# Fitting a minibinder to a helicase ATP-binding domain

How does a small protein hold on to a surface that is part grease and part bare backbone? Our target, a eukaryotic helicase ATP-binding domain-containing protein, poses that problem. Its hydrophobic side chains need covering, while an exposed strand edge needs hydrogen-bond partners. A 66-residue minibinder meets the site with a helix and its own last strand.

Target sequence: MGLGKTIQSIAFLYHLYTFENVKGPFLVIAPLSTLEHWKRTVEEWTNMNCILYYDQNGQPGRRSIQYYEWYHLNITMRGTTVPSELNKFQVLITSYEVFLLDYNDVIVNIPFQFIIVD

Starting binder: MIKRMILKTPDGEIFIAEVDEDDDLEIYKLDADGNVTEKEDVDEEKAEIVKALIKKTNAPIILIED

Folding the sequences together gives this model.
């Protein structure tokens, strides 16, 4: 049971987020079997928004994540919505394989302030 | 050219990672004085992640060991 290092790492990020004005986003790259554990740990121990950037349907599923969960929506003066440039999440969690596939065209555009490699 | 980056663990250990011109990765543990104490082995999958990060980001990296 590897709870100690996961919690220690998340506590460190949460300290930065809460007390050092380091608002993220933060990246976690971990083995596929551990992704849900990382997500639960963030959700149980912090109030940071966390998304899992992985989908069993591959790239089409990942594009849905990008479309629906990636950016805040701004409401214009006329009440319509448009994407902002600000990410909705504080923590992005992904697998090694997805990171290597999508880094150069998707993930590289996110200004991560800290990165965890599990 | 050789690229270098400082890595940390959750326990506060410090490592230096180097990627040479042949795209070979070496990771060394540092003591409190900054001296190399031992070479650290990582599996191939983790090594590919570290190499990609060293080339593309200046963000601090926390490496979790087995």
């Amino acid at each position: 049971m590897g709870l100690g290092k996961t919690i220690q790492s998340i506590a460190f990020l949460y300290h930065l987020y809460t007390f050092e004005n380091v608002k993220g986003p933060f990246l976690v790259i971990a083995p596929l079997s551990t992704l849900e554990h990382w997500k639960r740990t963030v959700e149980e121990w912090t109030n940071m928004n966390c998304i899992l950037y992985y989908d069993q349907n591959g790239q089409p599923g990942r594009r849905s994540i990008q479309y629906y969960e990636w950016y805040h929506l701004n409401i214009t003066m006329r009440g319509t919505t448009v994407p902002s440039e600000l990410n909705k999440f504080q923590v992005l969690i992904t697998s090694y394989e997805v990171f290597l596939l999508d880094y150069n065209d998707v993930i590289v555009n996110i200004p991560f302030q800290f990165i965890i490699v599990d | 050219m050789i690229k270098r980056m400082i890595l940390k663990t959750p326990d506060g250990e410090i490592f230096i990672a180097e990627v040479d011109e042949d795209d070979d990765l070496e990771i060394y543990k540092l003591d409190a004085d900054g001296n190399v104490t031992e070479k650290e082995d990582v599996d191939e999958e983790k090594a590919e992640i570290v190499k990609a990060l060293i080339k593309k980001t200046n963000a601090p990296i926390i490496l979790i060991e087995d």

All structures and outcomes here are computed predictions, and none comes from an assay. Each mutant is made from, and compared with, the template, meaning the best design so far. Replacements are always in the binder.

## 1. D11N

Asp11, in a binder loop, only grazes the target's Lys5 and Gln8. Does D11N leave binding better or worse?

Result: Neither; predicted binding is about equal. Asn11 makes no lasting contact, and so faint an interaction probably offers little to lose. The template stays.

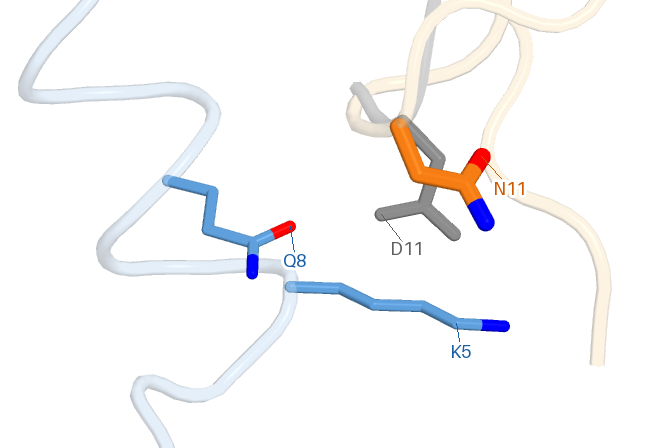
D11N near target Lys5 and Gln8, with the old side chain gray, the new one orange and target residues blue. Each close-up shows one of several predicted models, with close polar atoms joined by dashes; the text goes by what most predictions agree on, which may be fewer bonds.

## 2. L63I

Leu63, on the binder's strand, rests against target Val117. Does L63I reduce affinity?

Result: Yes, predicted affinity decreases, and we keep leucine. The mutant has no reliable bound pose. Isoleucine branches closer to the backbone and may fit less well, but the contacts cannot tell us.

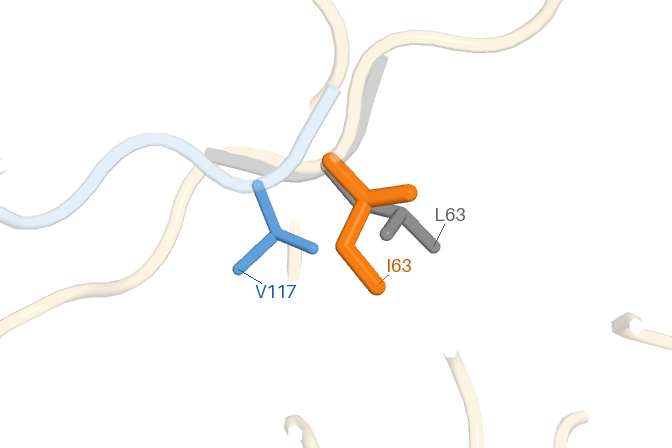
L63I beside target Val117.

## 3. E45A/L53M

On the binder's helix, Glu45 lies against target Tyr96, and Leu53 against Ile29, Phe99 and Ile115. Does E45A/L53M bring stronger binding?

Result: No, modelled binding weakens, and the template stands. No convincing complex emerges. Alanine shortens one side chain and methionine makes the other more flexible; either could be responsible.

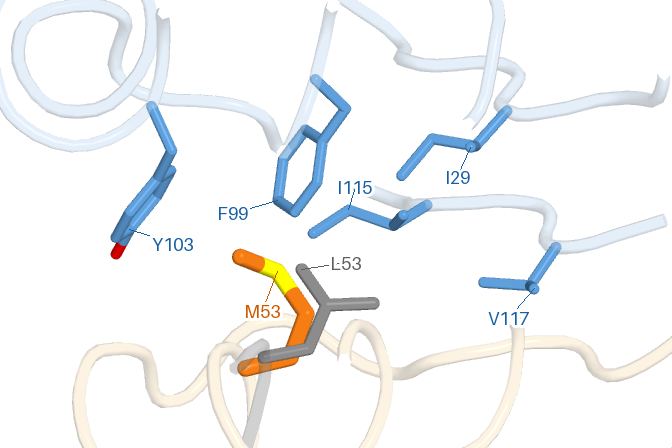
L53M among target Ile29, Phe99, Tyr103, Ile115 and Val117.

## 4. K56E/P60N

The binder's Lys56 touches target Tyr103 and hydrogen-bonds to Asn104. Its Pro60 touches target Phe114 and pairs with the backbone of Ile115. Is K56E/P60N worth pursuing?

Result: Not for binding, which is predicted to be about unchanged, so neither replacement is kept. Glu56 still meets Tyr103 but lacks the Asn104 bond. Asn60 keeps proline's contacts and adds hydrogen bonds to the backbone of target Gln113, while binder Ile61 reaches Ile115. Gain and loss may cancel, or both may be small.

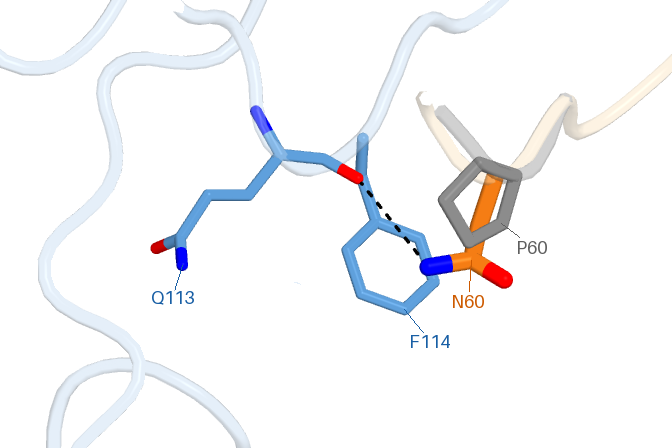
P60N beside target Gln113 and Phe114.

## 5. V50L

Val50, in the binder's helix, has no steady hold on the target. Briefly, what does V50L do to binding?

Result: It improves predicted binding, and this mutant becomes the template. Leu50 reaches target Val117, and binder Ala52 now touches Tyr103. The longer side chain probably covers hydrophobic surface that valine cannot reach.

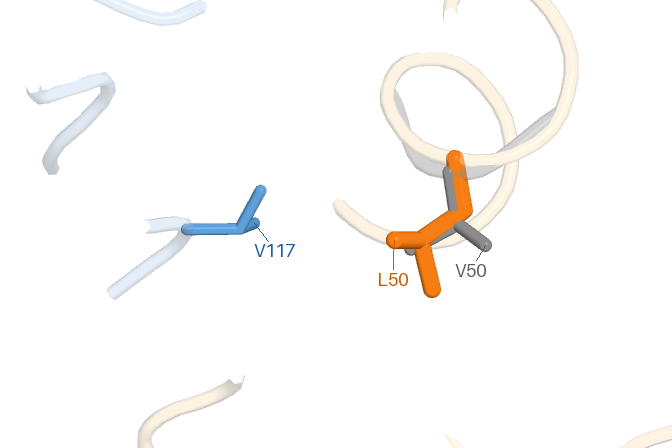
V50L beside target Val117.

## 6. D11V

In the new template, binder Asp11 forms a salt bridge with target Lys5. Does D11V do anything to binding at all?

Result: Yes, it weakens computed binding, so aspartate stays. Val11 has no steady contact. Since uncharged asparagine was tolerated in the earlier template, lost charge may be only part of the story: a branched, nonpolar residue may also suit this loop poorly.

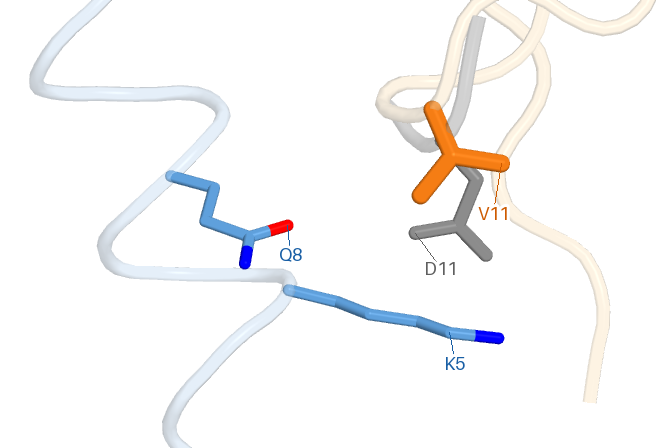
D11V near target Lys5 and Gln8.

## 7. L53Y/I64V

Binder Leu53 now sits against target Phe99 and Ile115. Binder Ile64 contacts target Lys5, Trp38, Ile116 and Asp118, and pairs with the backbone of Val117. Is binding better or worse with L53Y/I64V?

Result: Far worse, by prediction, and the template is unchanged. The mutant finds no dependable pose. Tyrosine may crowd the helix face, and valine may underfill the space by Trp38, but we cannot separate the two.

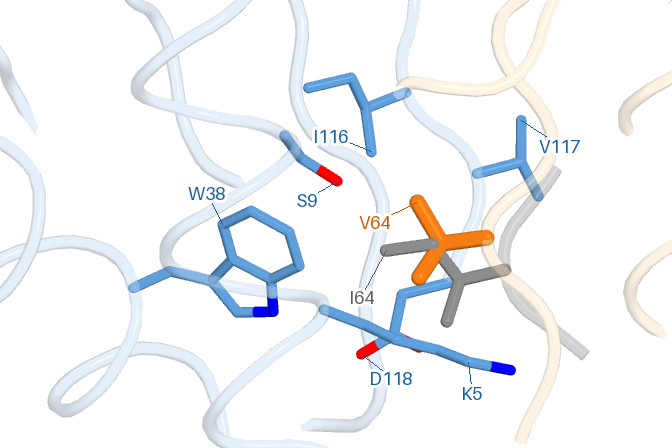
I64V among target Lys5, Ser9, Trp38, Ile116, Val117 and Asp118.

## 8. P10Q/L63F

The binder's loop residue Pro10 leans on target Lys5, and its Leu63 on Val117. Does P10Q/L63F lower affinity?

Result: Yes, predicted affinity falls sharply, and we discard both replacements. Gln10 merely brushes target Lys5, Gln8 and Ser9, and Phe63 hardly meets Val117. A looser loop or an ill-fitting ring could account for this.

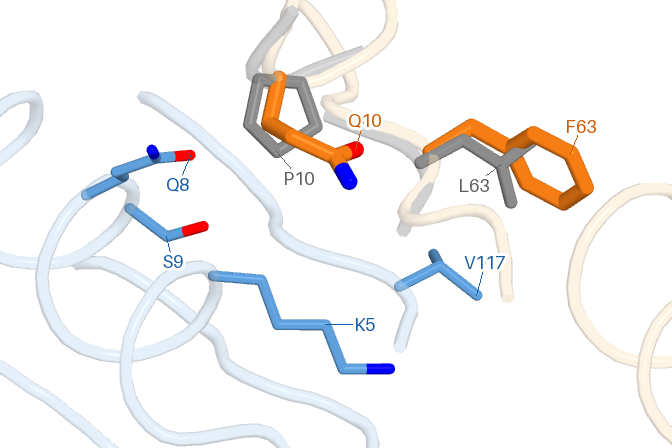
P10Q and L63F with target Lys5, Gln8, Ser9 and Val117.

## 9. I49H/L53W

Binder Ile49 nestles among target Ile29, Tyr96, Phe99, Leu100 and Val117. A helical turn away, Leu53 covers target Phe99 and Ile115. Does I49H/L53W outdo the template?

Result: No, modelled binding weakens greatly, and the template remains. No credible pose is found. Histidine brings polar atoms to a greasy patch, and tryptophan brings considerable bulk; either might keep the helix from seating.

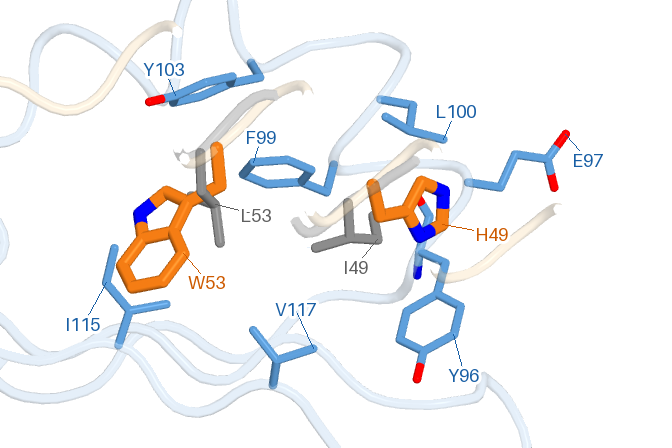
I49H/L53W laid onto the earlier design's pose, with target Tyr96, Glu97, Phe99, Leu100, Tyr103, Ile115 and Val117.

## 10. A59L

Ala59, in the loop leading into the binder's last strand, touches target Ile115. Is A59L worth pursuing?

Result: No, it is predicted to bind worse, so alanine stays. Leu59 keeps Ile115 and adds target Phe112, but binder Ala52 leaves Tyr103. The extra bulk may nudge the helix aside, a reminder that a new contact can have a price elsewhere.

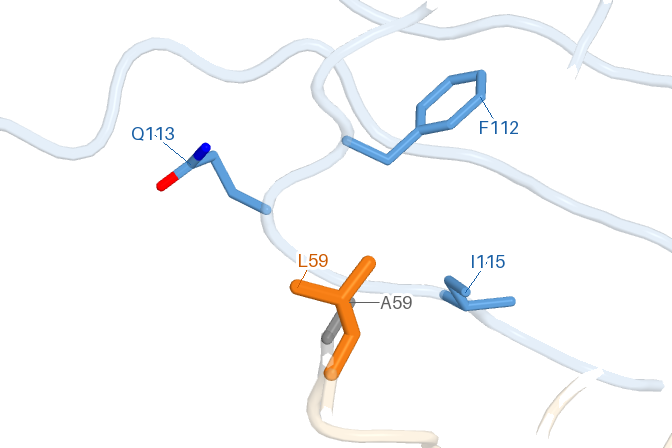
A59L near target Phe112, Gln113 and Ile115.

## 11. A52T

Ala52, on the binder's helix, touches target Tyr103. In short, how does A52T affect binding?

Result: No clear effect is predicted, and the template stays. Thr52 reaches target Phe99 as well as Tyr103, while binder Lys56 loses its bond to Asn104. A small, partly polar side chain may gain too little from these rings to matter.

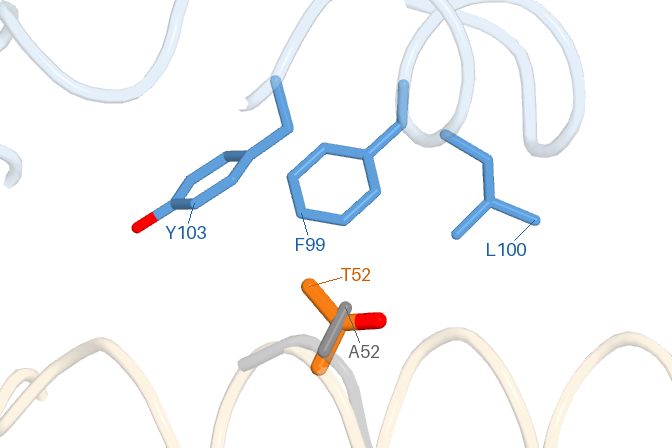
A52T near target Phe99, Leu100 and Tyr103.

## 12. L53A

Binder Leu53 lies between target Phe99 and Ile115. Does L53A alone change binding at all?

Result: Yes, it weakens predicted binding, and we retain leucine. Ala53 scarcely reaches Phe99, and binder Ala52 loses target Tyr103. New contacts, a backbone hydrogen bond between binder Lys56 and Tyr103 and packing of binder Thr57 against Ile115, do not compensate. Leucine's hydrophobic volume appears to be needed.

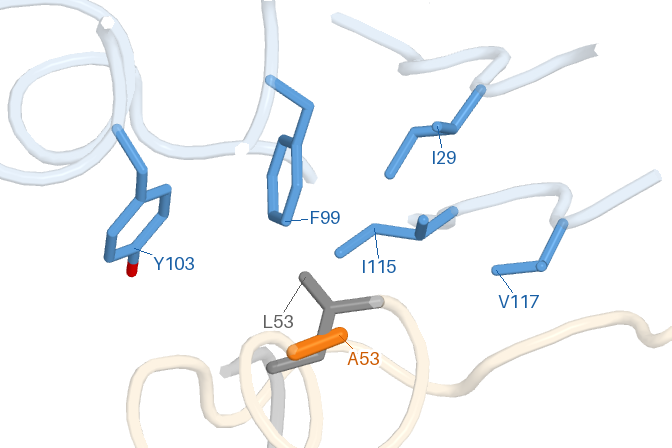
L53A among target Ile29, Phe99, Tyr103, Ile115 and Val117.

## 13. P10M/A59E

In the binder's loops, Pro10 touches target Lys5 and Ala59 touches Ile115. Does P10M/A59E leave binding better or worse?

Result: Much worse in the prediction, so both are dropped. No trustworthy pose remains. Methionine gives up proline's rigidity, and glutamate puts bulk and charge beside a hydrophobic residue. Which matters more is unresolved.

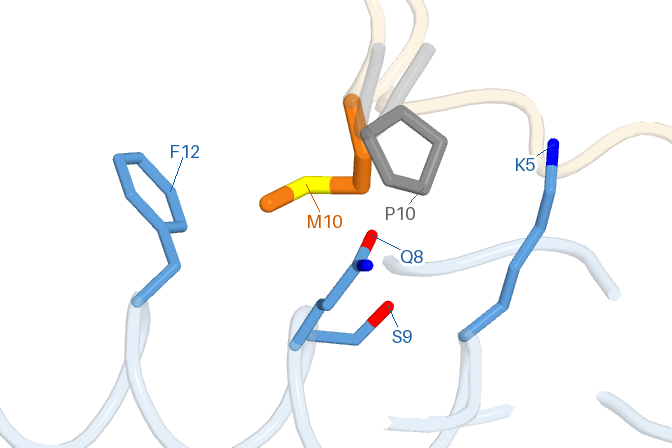
P10M near target Lys5, Gln8, Ser9 and Phe12.

## 14. A52I/P60N

Binder Ala52 meets target Tyr103, while Pro60 touches target Phe114 and pairs with Ile115. Does A52I/P60N reduce affinity?

Result: No, predicted affinity increases, and both replacements enter the template. Ile52 spans target Phe99 and Tyr103. Asn60, with the backbone NH that proline lacks, extends the strand pairing to target Gln113. Binder Ile61 gains Ile115, though Lys56 loses its Asn104 bond. Better coverage of the rings and longer pairing may both help, but neither replacement is tested alone.

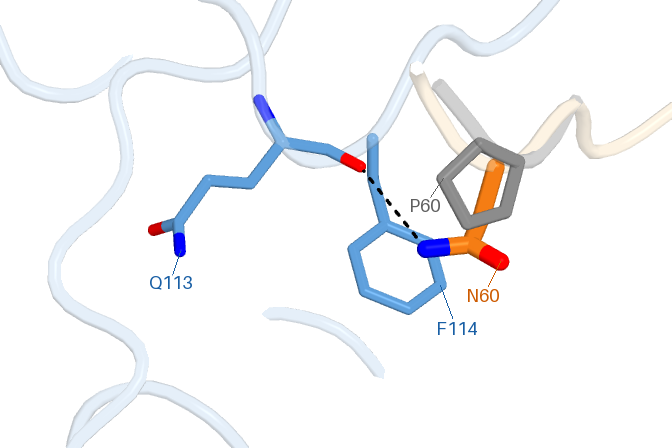
P60N with target Gln113 and Phe114.

## 15. I61Y

Ile61, on the binder's strand, now rests on target Ile115. Does I61Y strengthen binding?

Result: No, computed binding is far weaker, and isoleucine stays. Tyr61 meets target Phe12 and Phe114 instead, binder Ile62 moves against Val117, and Leu63 against Ser9 and Phe114. Meanwhile binder Leu50 loses Val117, Ala59 loses Ile115, and Asn60 loses its backbone pairing with Gln113. This suggests that the large ring forces the strand out of its former alignment.

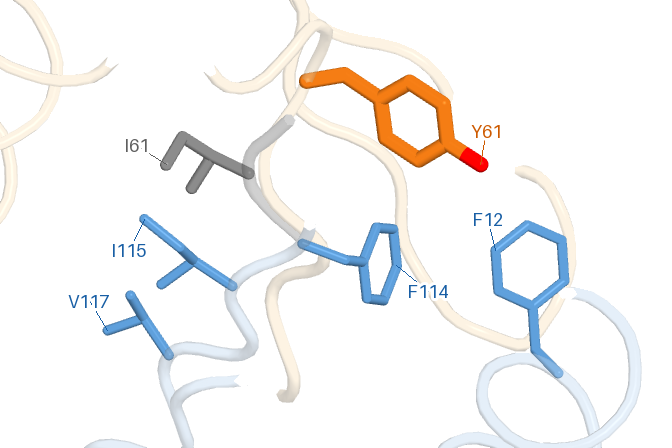
I61Y with target Phe12, Phe114, Ile115 and Val117.

## 16. I49L/L53V

Binder Ile49 contacts target Ile29, Tyr96, Phe99, Leu100 and Val117, and Leu53 contacts Phe99 and Ile115. Is I49L/L53V worth taking further?

Result: No, it is expected to bind far worse, and the template holds. Leu49 loses Leu100, while Val53 and binder Ile61 both lose Ile115. Binder Lys56 and Thr57 gain the same contacts as with L53A. That echo hints at an underfilled position 53, although Leu49 may share the blame.

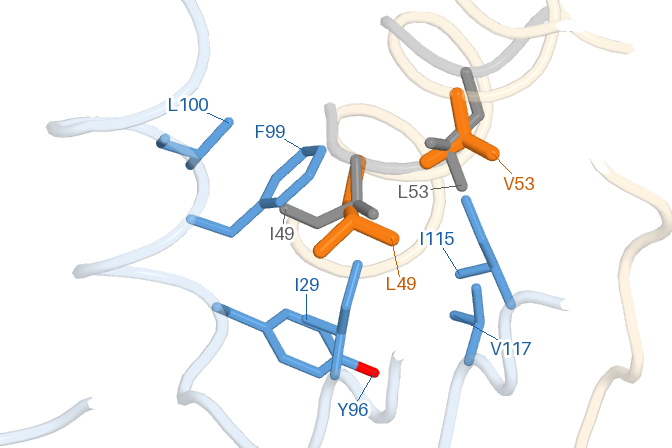
I49L and L53V among target Ile29, Tyr96, Phe99, Leu100, Ile115 and Val117.

## 17. I49V

Binder Ile49 again starts among target Ile29, Tyr96, Phe99, Leu100 and Val117. Briefly, what does I49V do to binding?

Result: It improves predicted binding, giving a new template. Val49 keeps all those partners except Val117, which binder Leu63 also releases. The contacts alone do not explain the gain. Perhaps, with Leu50 already covering Val117, a smaller branched residue lets the helix settle more comfortably.

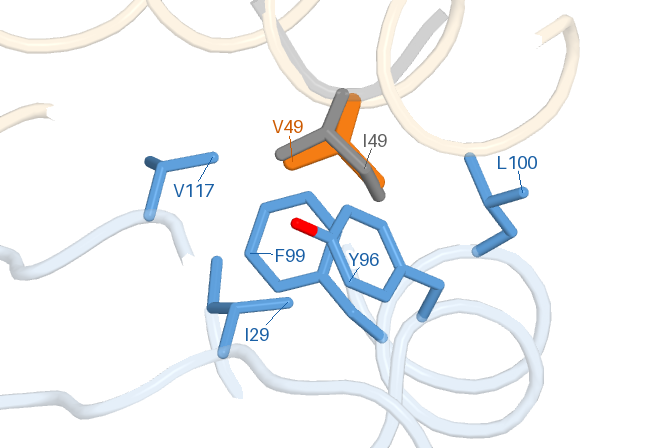
I49V among target Ile29, Tyr96, Phe99, Leu100 and Val117.

## What does this target want?

The best design overall is I49V/V50L/A52I/P60N. It is predicted to bind far better than the starting binder, with a confidently modelled interface.

Final binder: MIKRMILKTPDGEIFIAEVDEDDDLEIYKLDADGNVTEKEDVDEEKAEVLKILIKKTNANIILIED

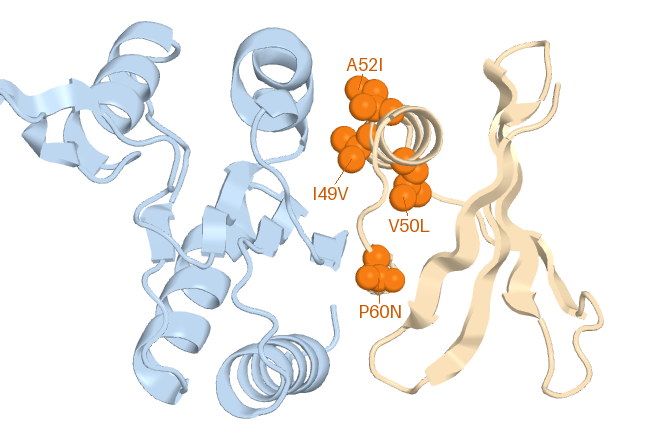
The final complex, with the target pale blue, the binder pale orange and side chains that differ from the start as orange spheres.

On the binder's helix, the predictions favor aliphatic side chains of well-matched size. Val49 sits among target Ile29, Tyr96, Phe99 and Leu100, Leu50 reaches Val117, Ile52 covers Phe99 and Tyr103, and Leu53 bridges Phe99 and Ile115. Every mutant altering position 53 fares worse, though only alanine is tested alone.

On the strand, they favor backbone pairing from binder Asn60, Ile62 and Ile64 to target Gln113, Ile115 and Val117. Hydrophobic side chains complete the fit: Ile61 against target Ile115, Ile62 against Phe12, Phe114 and Ile116, and Ile64 by Trp38. Leucine remains preferred at 63, despite having no steady contact in the final model.

In the binder's loops, they favor a small Ala59, a retained Pro10, and a polar residue at 11, where aspartate meets target Lys5 and Gln8. They argue against shrinking Leu53, enlarging Ala59, making position 11 hydrophobic, or putting aromatic rings where these aliphatic side chains meet the target.